# A minibinder against the aromatic loop of a bacterial cupin

A phenylalanine on a loop was the landmark of this site, with several binder side chains gathered around its ring. It belonged to a bacterial cupin type-2 domain-containing protein, and the binder was a helical minibinder of 65 residues. All the complexes here were modelled, and every binding outcome is a prediction drawn from them rather than a measurement.

Target sequence: MDPKHGNLFADVPVGAPDEIFQPLLERKGLKIERIISNGQASPPGFWYDSPQDEWVMVVSGSAGIECEGDTAPRVMRPGDWLHVPAHCRHRVAWTDGGEPTVWLAVHCDAA

Starting binder: RRERIRELVDELAEKEPALAEEFREIAADPGLSAMEKAQEIQETANEYKSDDWSLVQQIIAIALQ

That phenylalanine was the target's F46. At the start, the binder's M35, A38 and Q39 on helix 3 lay against it, as did I60 and L64 on helix 4. Further along the same target loop, Y48 through Q52 met the binder's Q42, N46, W53 and Q57. The neighbouring target strands offered F21 and the charged E26, K31 and E33 to the binder's K15, D52, S54 and Q58. Each mutant was built on the running best and compared with it.

## Helix 3 and the binder's C-terminus

In the modelled complex, N46V/Q65Y bound less favorably than the starting design. The binder's N46 had hydrogen-bonded to the backbone of target D49, whereas valine, with no polar group, only grazed the loop. At the C-terminus, tyrosine left target D18 to pack on A41 and bond to its backbone. The lost D49 bond was a plausible cost, though the edits were not separated.

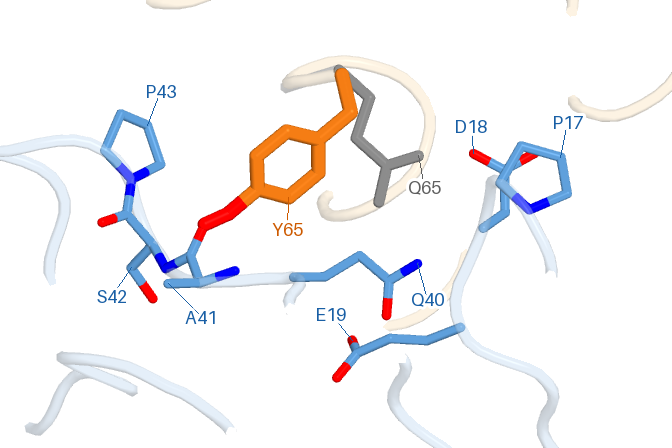
Q65Y near target D18, A41 and P43, with the old side chain gray, the new one orange and target residues blue. Only one of the repeated predictions is pictured each time, with dashes for its possible hydrogen bonds; only those that persist from model to model count as bonds in the text.

For N46Y/L64N, the computed verdict was detrimental. Tyrosine kept the bond to the target's D49 backbone and added contacts with the D49 side chain and H87, while asparagine still touched P43 and F46. The contacts did not explain the decline, although a polar amide is generally a poorer partner than leucine for such nonpolar rings.

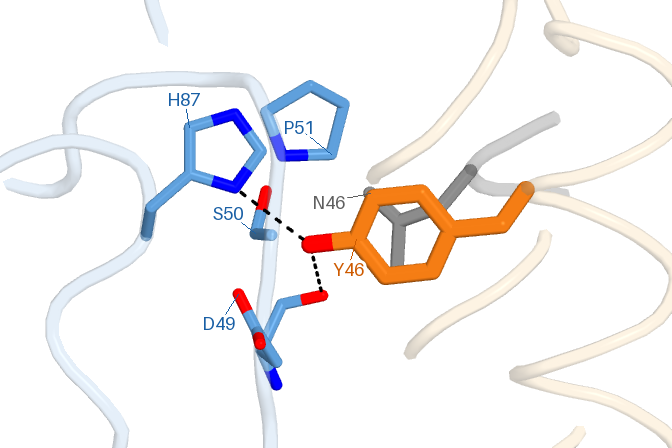
N46Y beside target D49, S50, P51 and H87.

## Helix 4 and the loop leading into it

With Q57F/Q58I, predicted binding dropped sharply. Both glutamines had rested on target F21, and Q57 also on Y48, but the mutant could not be placed reliably on the target. Those aromatic rings have charged neighbours, so two hydrophobic replacements may have suited the patch less well than it first appeared.

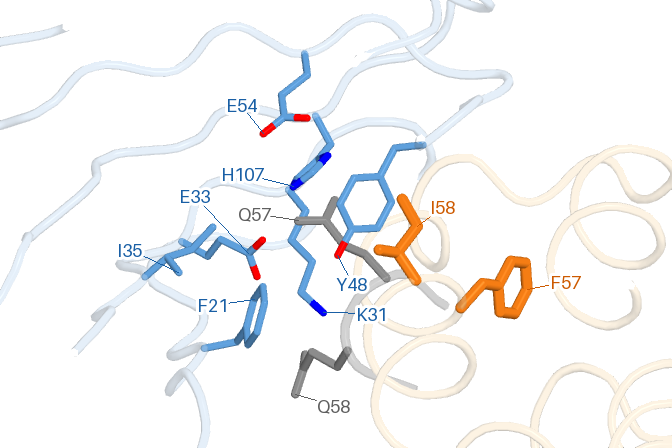
Q57F/Q58I laid onto the earlier design's pose, near target F21, E33, Y48 and E54.

When it came to W53F, modelled binding got better. Tryptophan had packed along target S50, P51 and Q52 and hydrogen-bonded to S50. Phenylalanine gave up that bond but kept the packing, extended it to D49, and made a main-chain hydrogen bond to Q52. I would infer that the smaller ring settled more comfortably against the loop. This mutant became the running best.

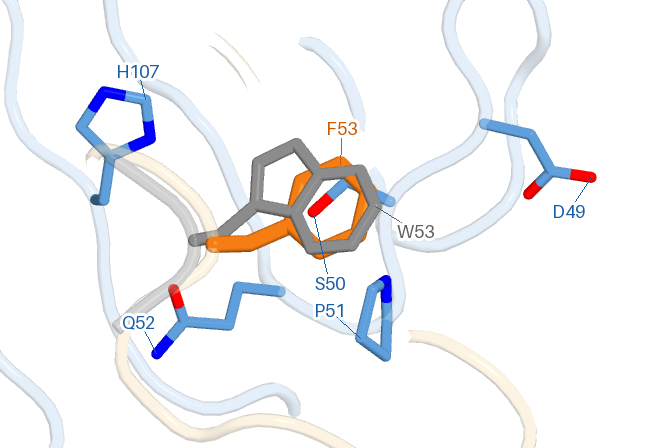
W53F against target D49, S50, P51 and Q52.

S54T/Q58R was predicted to bind far less favorably than the running best. Threonine stayed against target K31 and H107 but lost serine's hydrogen bond to E33, which instead formed a salt bridge with the arginine. The binder also lost its main-chain bonds from D51 and F53 to target Q52, and its Q57 came off Y48. The new ion pair apparently could not make up for that wider disturbance.

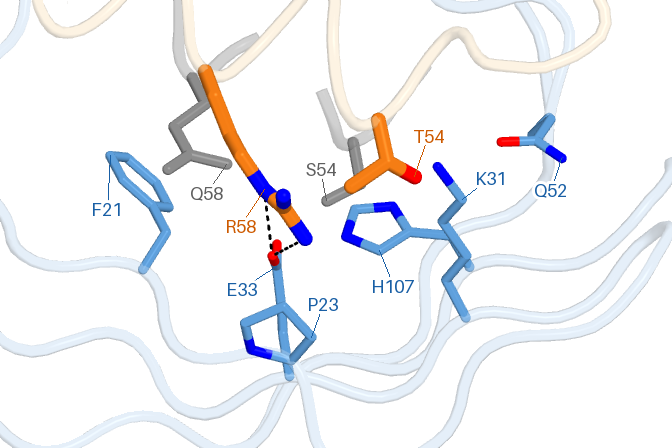
S54T/Q58R among target F21, K31, E33 and H107.

The computed verdict on A38I/D52W was strongly detrimental. The binder's small A38 had sat against target F46, and its D52 had paired with K31 while lying close to the like-charged E26. No convincing complex emerged for the mutant. Crowding at F46 or loss of the salt bridge could each have been responsible.

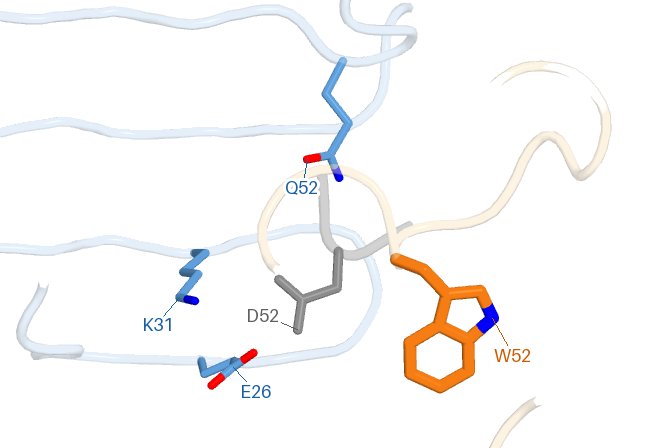
D52W near target E26, K31 and Q52.

Q58M lowered binding, according to the model. Methionine lay on target F21 much as glutamine had, but the main-chain bonds from the binder's D51 and F53 to target Q52 disappeared again. A more hydrophobic partner for F21 thus brought no predicted benefit, perhaps because it shifted the seating of helix 4.

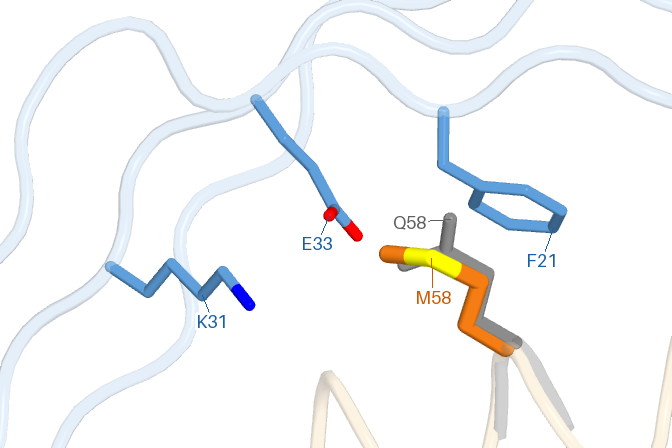
Q58M beside target F21, K31 and E33.

As for Q42N/Q57K, predicted binding improved. The shorter asparagine kept a hydrogen bond to the target's D49 backbone while giving up W47 and Y48. Lysine still lay along Y48, and its amine now formed a salt bridge with target E54 and a hydrogen bond to H90. That is a natural job for lysine, with its nonpolar stem and charged tip, though this pair alone could not assign the credit. Both edits were carried forward.

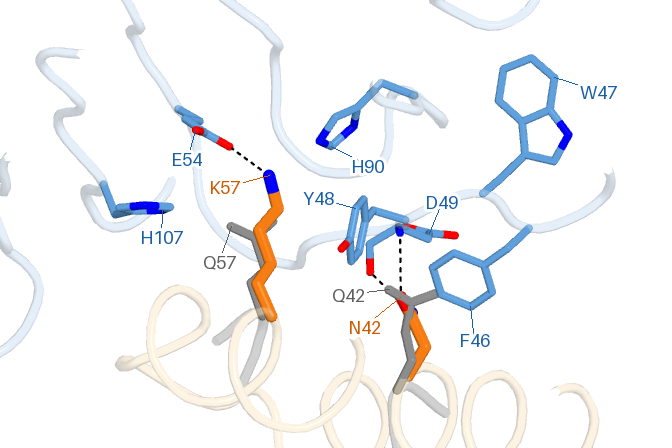
Q42N/Q57K with target W47, Y48, D49, E54 and H90.

In the modelled complex, D51H bound more favorably than the running best. The binder's aspartate had formed a salt bridge with target K28. Histidine packed against K28 and D109, hydrogen-bonded to D109, and preserved the main-chain bond to Q52. With both a base and an acid nearby, a ring able to donate a hydrogen bond probably fitted better than a carboxylate. H51 joined the running best.

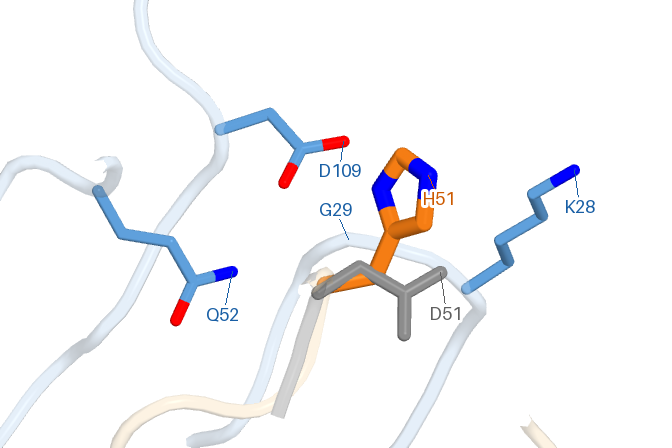
D51H among target K28, G29, Q52 and D109.

## The rim of the aromatic loop

D52I/L64Y came out as severely detrimental in the calculations. It removed the binder's acidic partner for target K31 and put a larger ring where leucine had met P43 and F46, and no dependable binding pose was found. As with A38I/D52W, loss of D52 coincided with added bulk near F46, so the two explanations remained entangled.

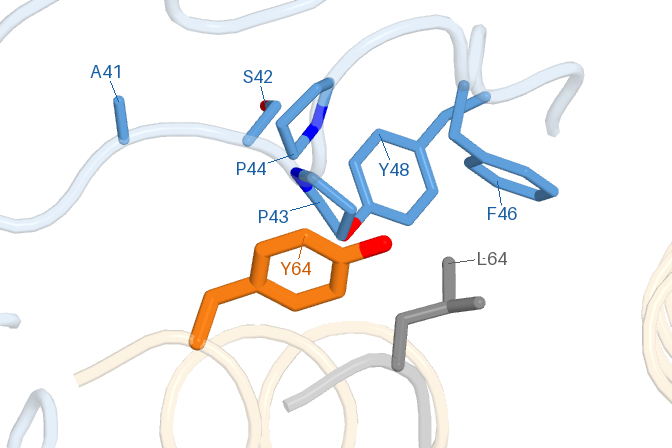
L64Y laid onto the earlier design's pose, near target P43, P44, F46 and Y48.

With L64T, predicted binding held roughly steady. Threonine kept the contact with target P43 but no longer reached F46. Leucine's share of the F46 packing therefore seemed dispensable, which also cautioned against blaming polarity at this position for the N46Y/L64N result. The running best kept L64.

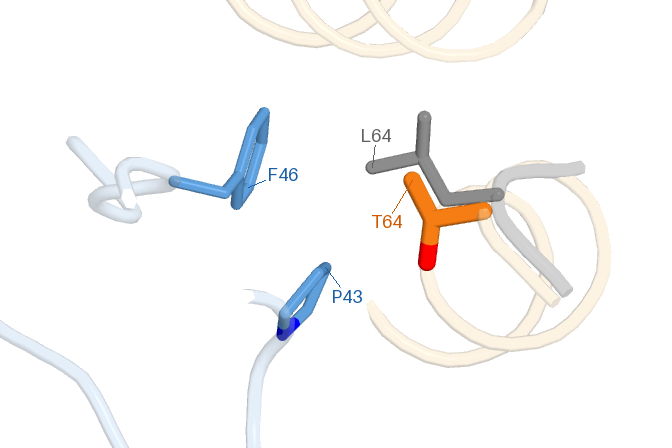
L64T beside target P43 and F46.

Turning to Q39W/F53I, modelled binding got worse. Tryptophan packed on target F46, as glutamine already had. Isoleucine touched S50, P51 and Q52 but missed Y48 and D49, both of which the binder's F53 had reached in the running best, and the binder's N42 lost its packing on D49. A branched side chain may have covered this loop less well than a flat ring, though tryptophan could have contributed.

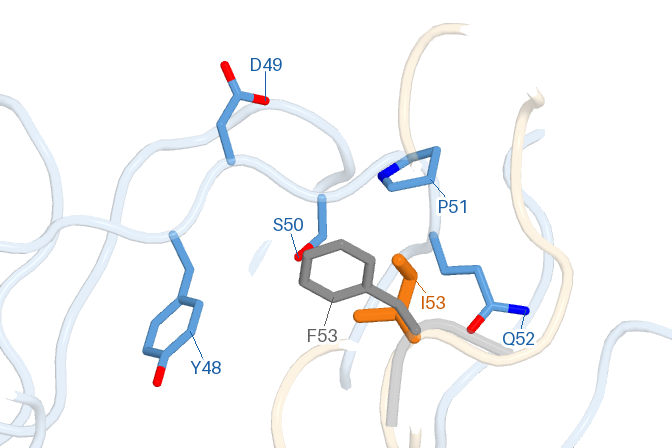
F53I against the target loop from Y48 to Q52.

M35Q/F53L was predicted to bind much less favorably than the running best. The binder's M35 had packed on target F46, and its F53 along Y48 to P51. The mutant had no trustworthy pose from which to read new contacts. The result was consistent with a need for a ring at position 53, but the loss of methionine's nonpolar surface might have mattered as much.

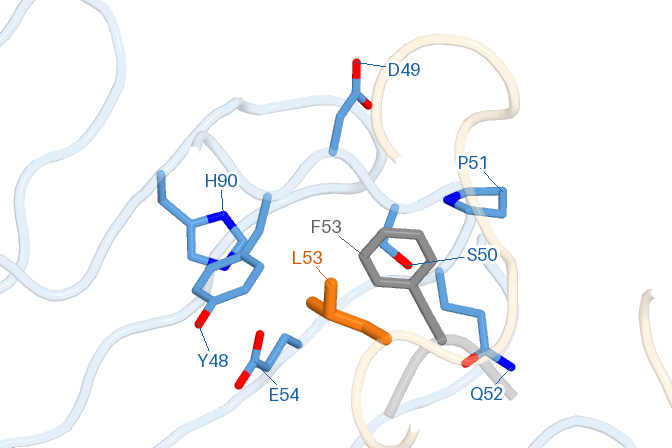
F53L near target Y48, D49, S50, P51 and Q52.

For Q39A/S54N, the predicted effect was detrimental. Alanine scarcely reached target F46, and the binder's N42 also slipped off that ring. Asparagine remained against target K31 and H107 but lost the hydrogen bond to E33, which the binder's Q58 picked up. Both replacements of S54 had now broken that bond, suggesting that serine's size and geometry suited the spot, although neither was tested alone.

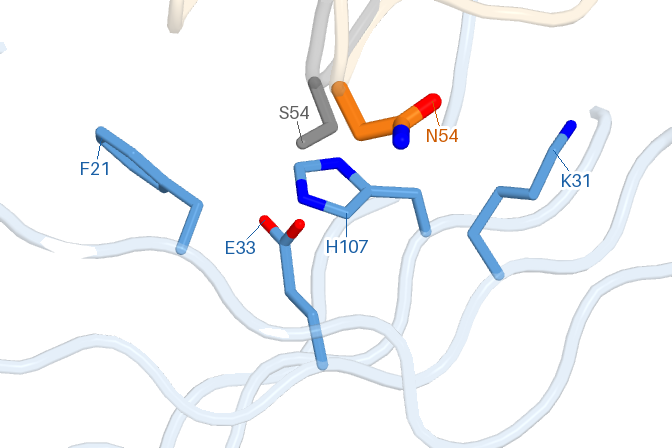
S54N among target F21, K31, E33 and H107.

## The loop backbone and the surroundings of Y48

N42Y caused a large fall in predicted binding. Tyrosine packed on target F46, Y48 and D49, but asparagine's hydrogen bond to the D49 backbone was gone. The binder's F53 also came off target Y48, and its S54 off K31. A rigid ring here probably left the loop backbone without a partner while nudging helix 4.

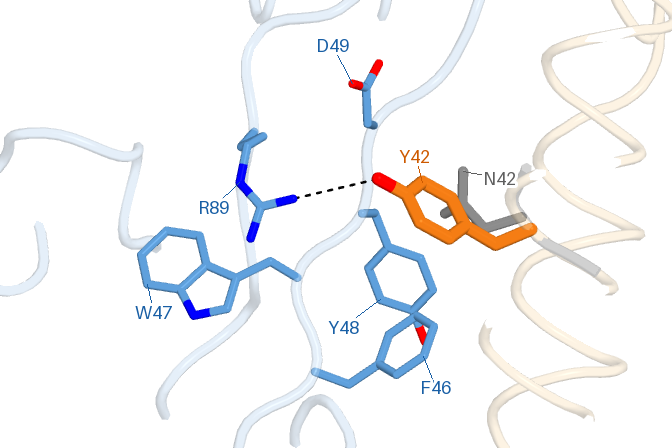
N42Y against target F46, W47, Y48 and D49.

With N42Q, which restored the starting residue, computed binding stayed about where it was. Glutamine bonded to the backbone of target W47 and D49 and packed on Y48, while the binder's F53 lost its Y48 contact. Either amide evidently served, which pointed to Q57K as the source of the gain in Q42N/Q57K. N42 was retained.

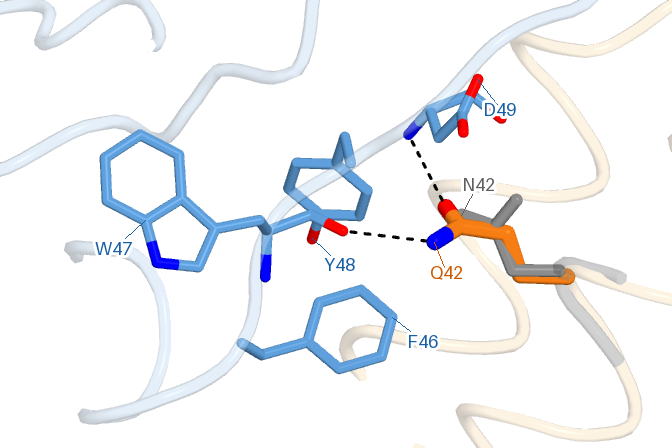
N42Q beside target F46, W47, Y48 and D49.

In the modelled complex, K57E bound far less favorably than the running best. Glutamate still lay on target Y48, but the salt bridge to E54 and the hydrogen bond to H90 were lost, and an acid now occupied a position near another acid. Since the Y48 packing survived, the charged tip was most likely what made lysine valuable.

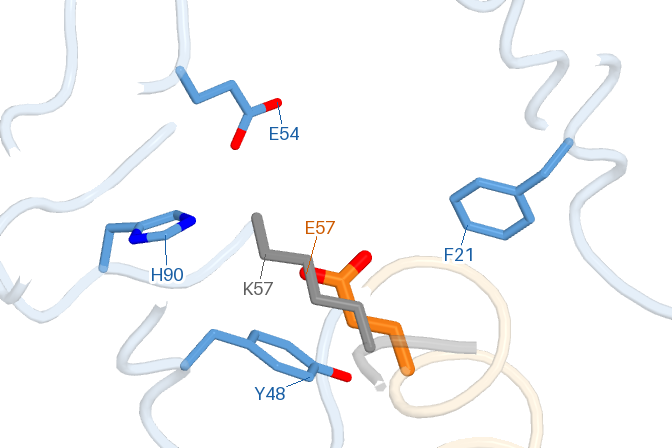
K57E near target F21, Y48, E54 and H90.

The computed verdict on A61M was inconsequential. Alanine had only brushed target Y48, and methionine reached out to E19. A nonpolar chain against an acidic residue presumably had little to offer, and the running best kept its alanine.

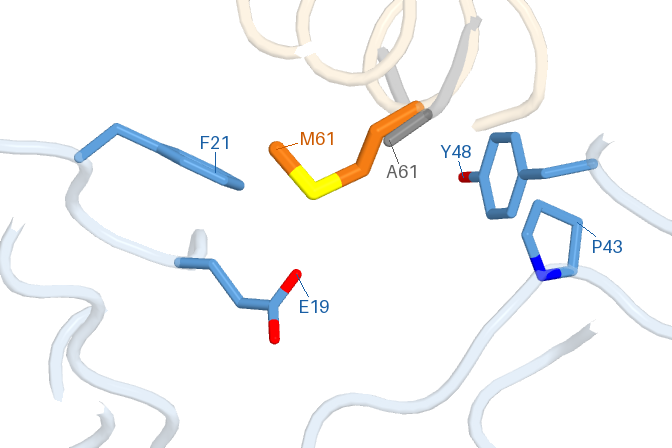
A61M among target E19, F21, P43 and Y48.

With N42R, binding was essentially unchanged in the model. Arginine packed on target F46, Y48 and D49 and bonded to the W47 backbone, though it approached the like-charged R89. The binder's N46 gained a hydrogen bond to target H87, and its F53 again left Y48, so that loss alone could hardly explain the N42Y result. What asparagine, glutamine and arginine shared, and tyrosine lacked, was a hydrogen bond to the loop backbone. The edit was not kept.

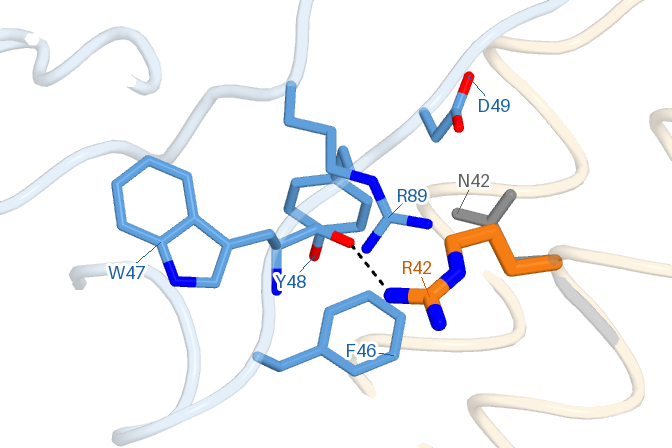
N42R with target F46, W47, Y48, D49 and R89.

## What the target asked of a binder

The best design overall was Q42N/D51H/W53F/Q57K. It had a confidently modelled interface and was predicted to bind far better than the start.

Final binder: RRERIRELVDELAEKEPALAEEFREIAADPGLSAMEKAQEINETANEYKSHDFSLVKQIIAIALQ

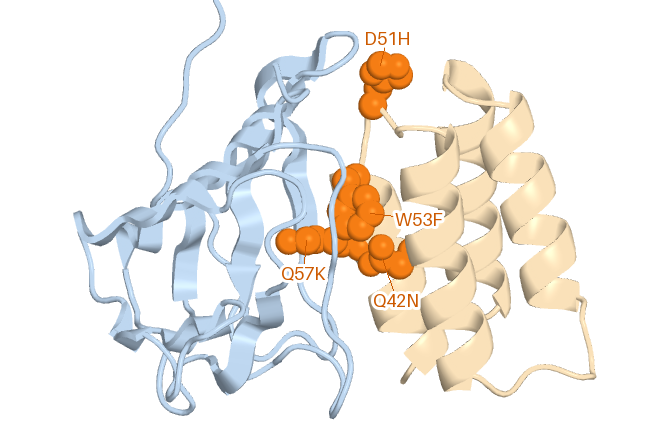
The whole final complex, with the target pale blue, the binder pale orange and the side chains that differ from the start as orange spheres.

The predictions favored a binder that followed the target loop from F46 to Q52 closely and matched the charges beside it. The clearest preferences were lysine at binder position 57, lying along target Y48 to reach E54 and H90; phenylalanine at 53, against the loop; and histidine at 51, between target K28 and D109. Position 42 needed a side chain that hydrogen-bonded to the loop backbone, and asparagine, glutamine and arginine did about equally well. Glutamine was preferred to methionine at 58.

On weaker evidence, from paired edits, the predictions favored keeping the binder's M35, A38 and Q39 around target F46, its N46 on the D49 backbone, its D52 opposite K31 and its S54 bonded to E33. Methionine at 61 and threonine at 64 were tolerated without gain.

The substitutions to avoid were an acid at 57, tyrosine at 42 and, less certainly, aliphatic residues at 53 or added bulk at 38 and 64. Although the site was rich in aromatic rings, no edit that simply added hydrophobic bulk improved predicted binding. The models favored a snug fit with well-placed polar groups.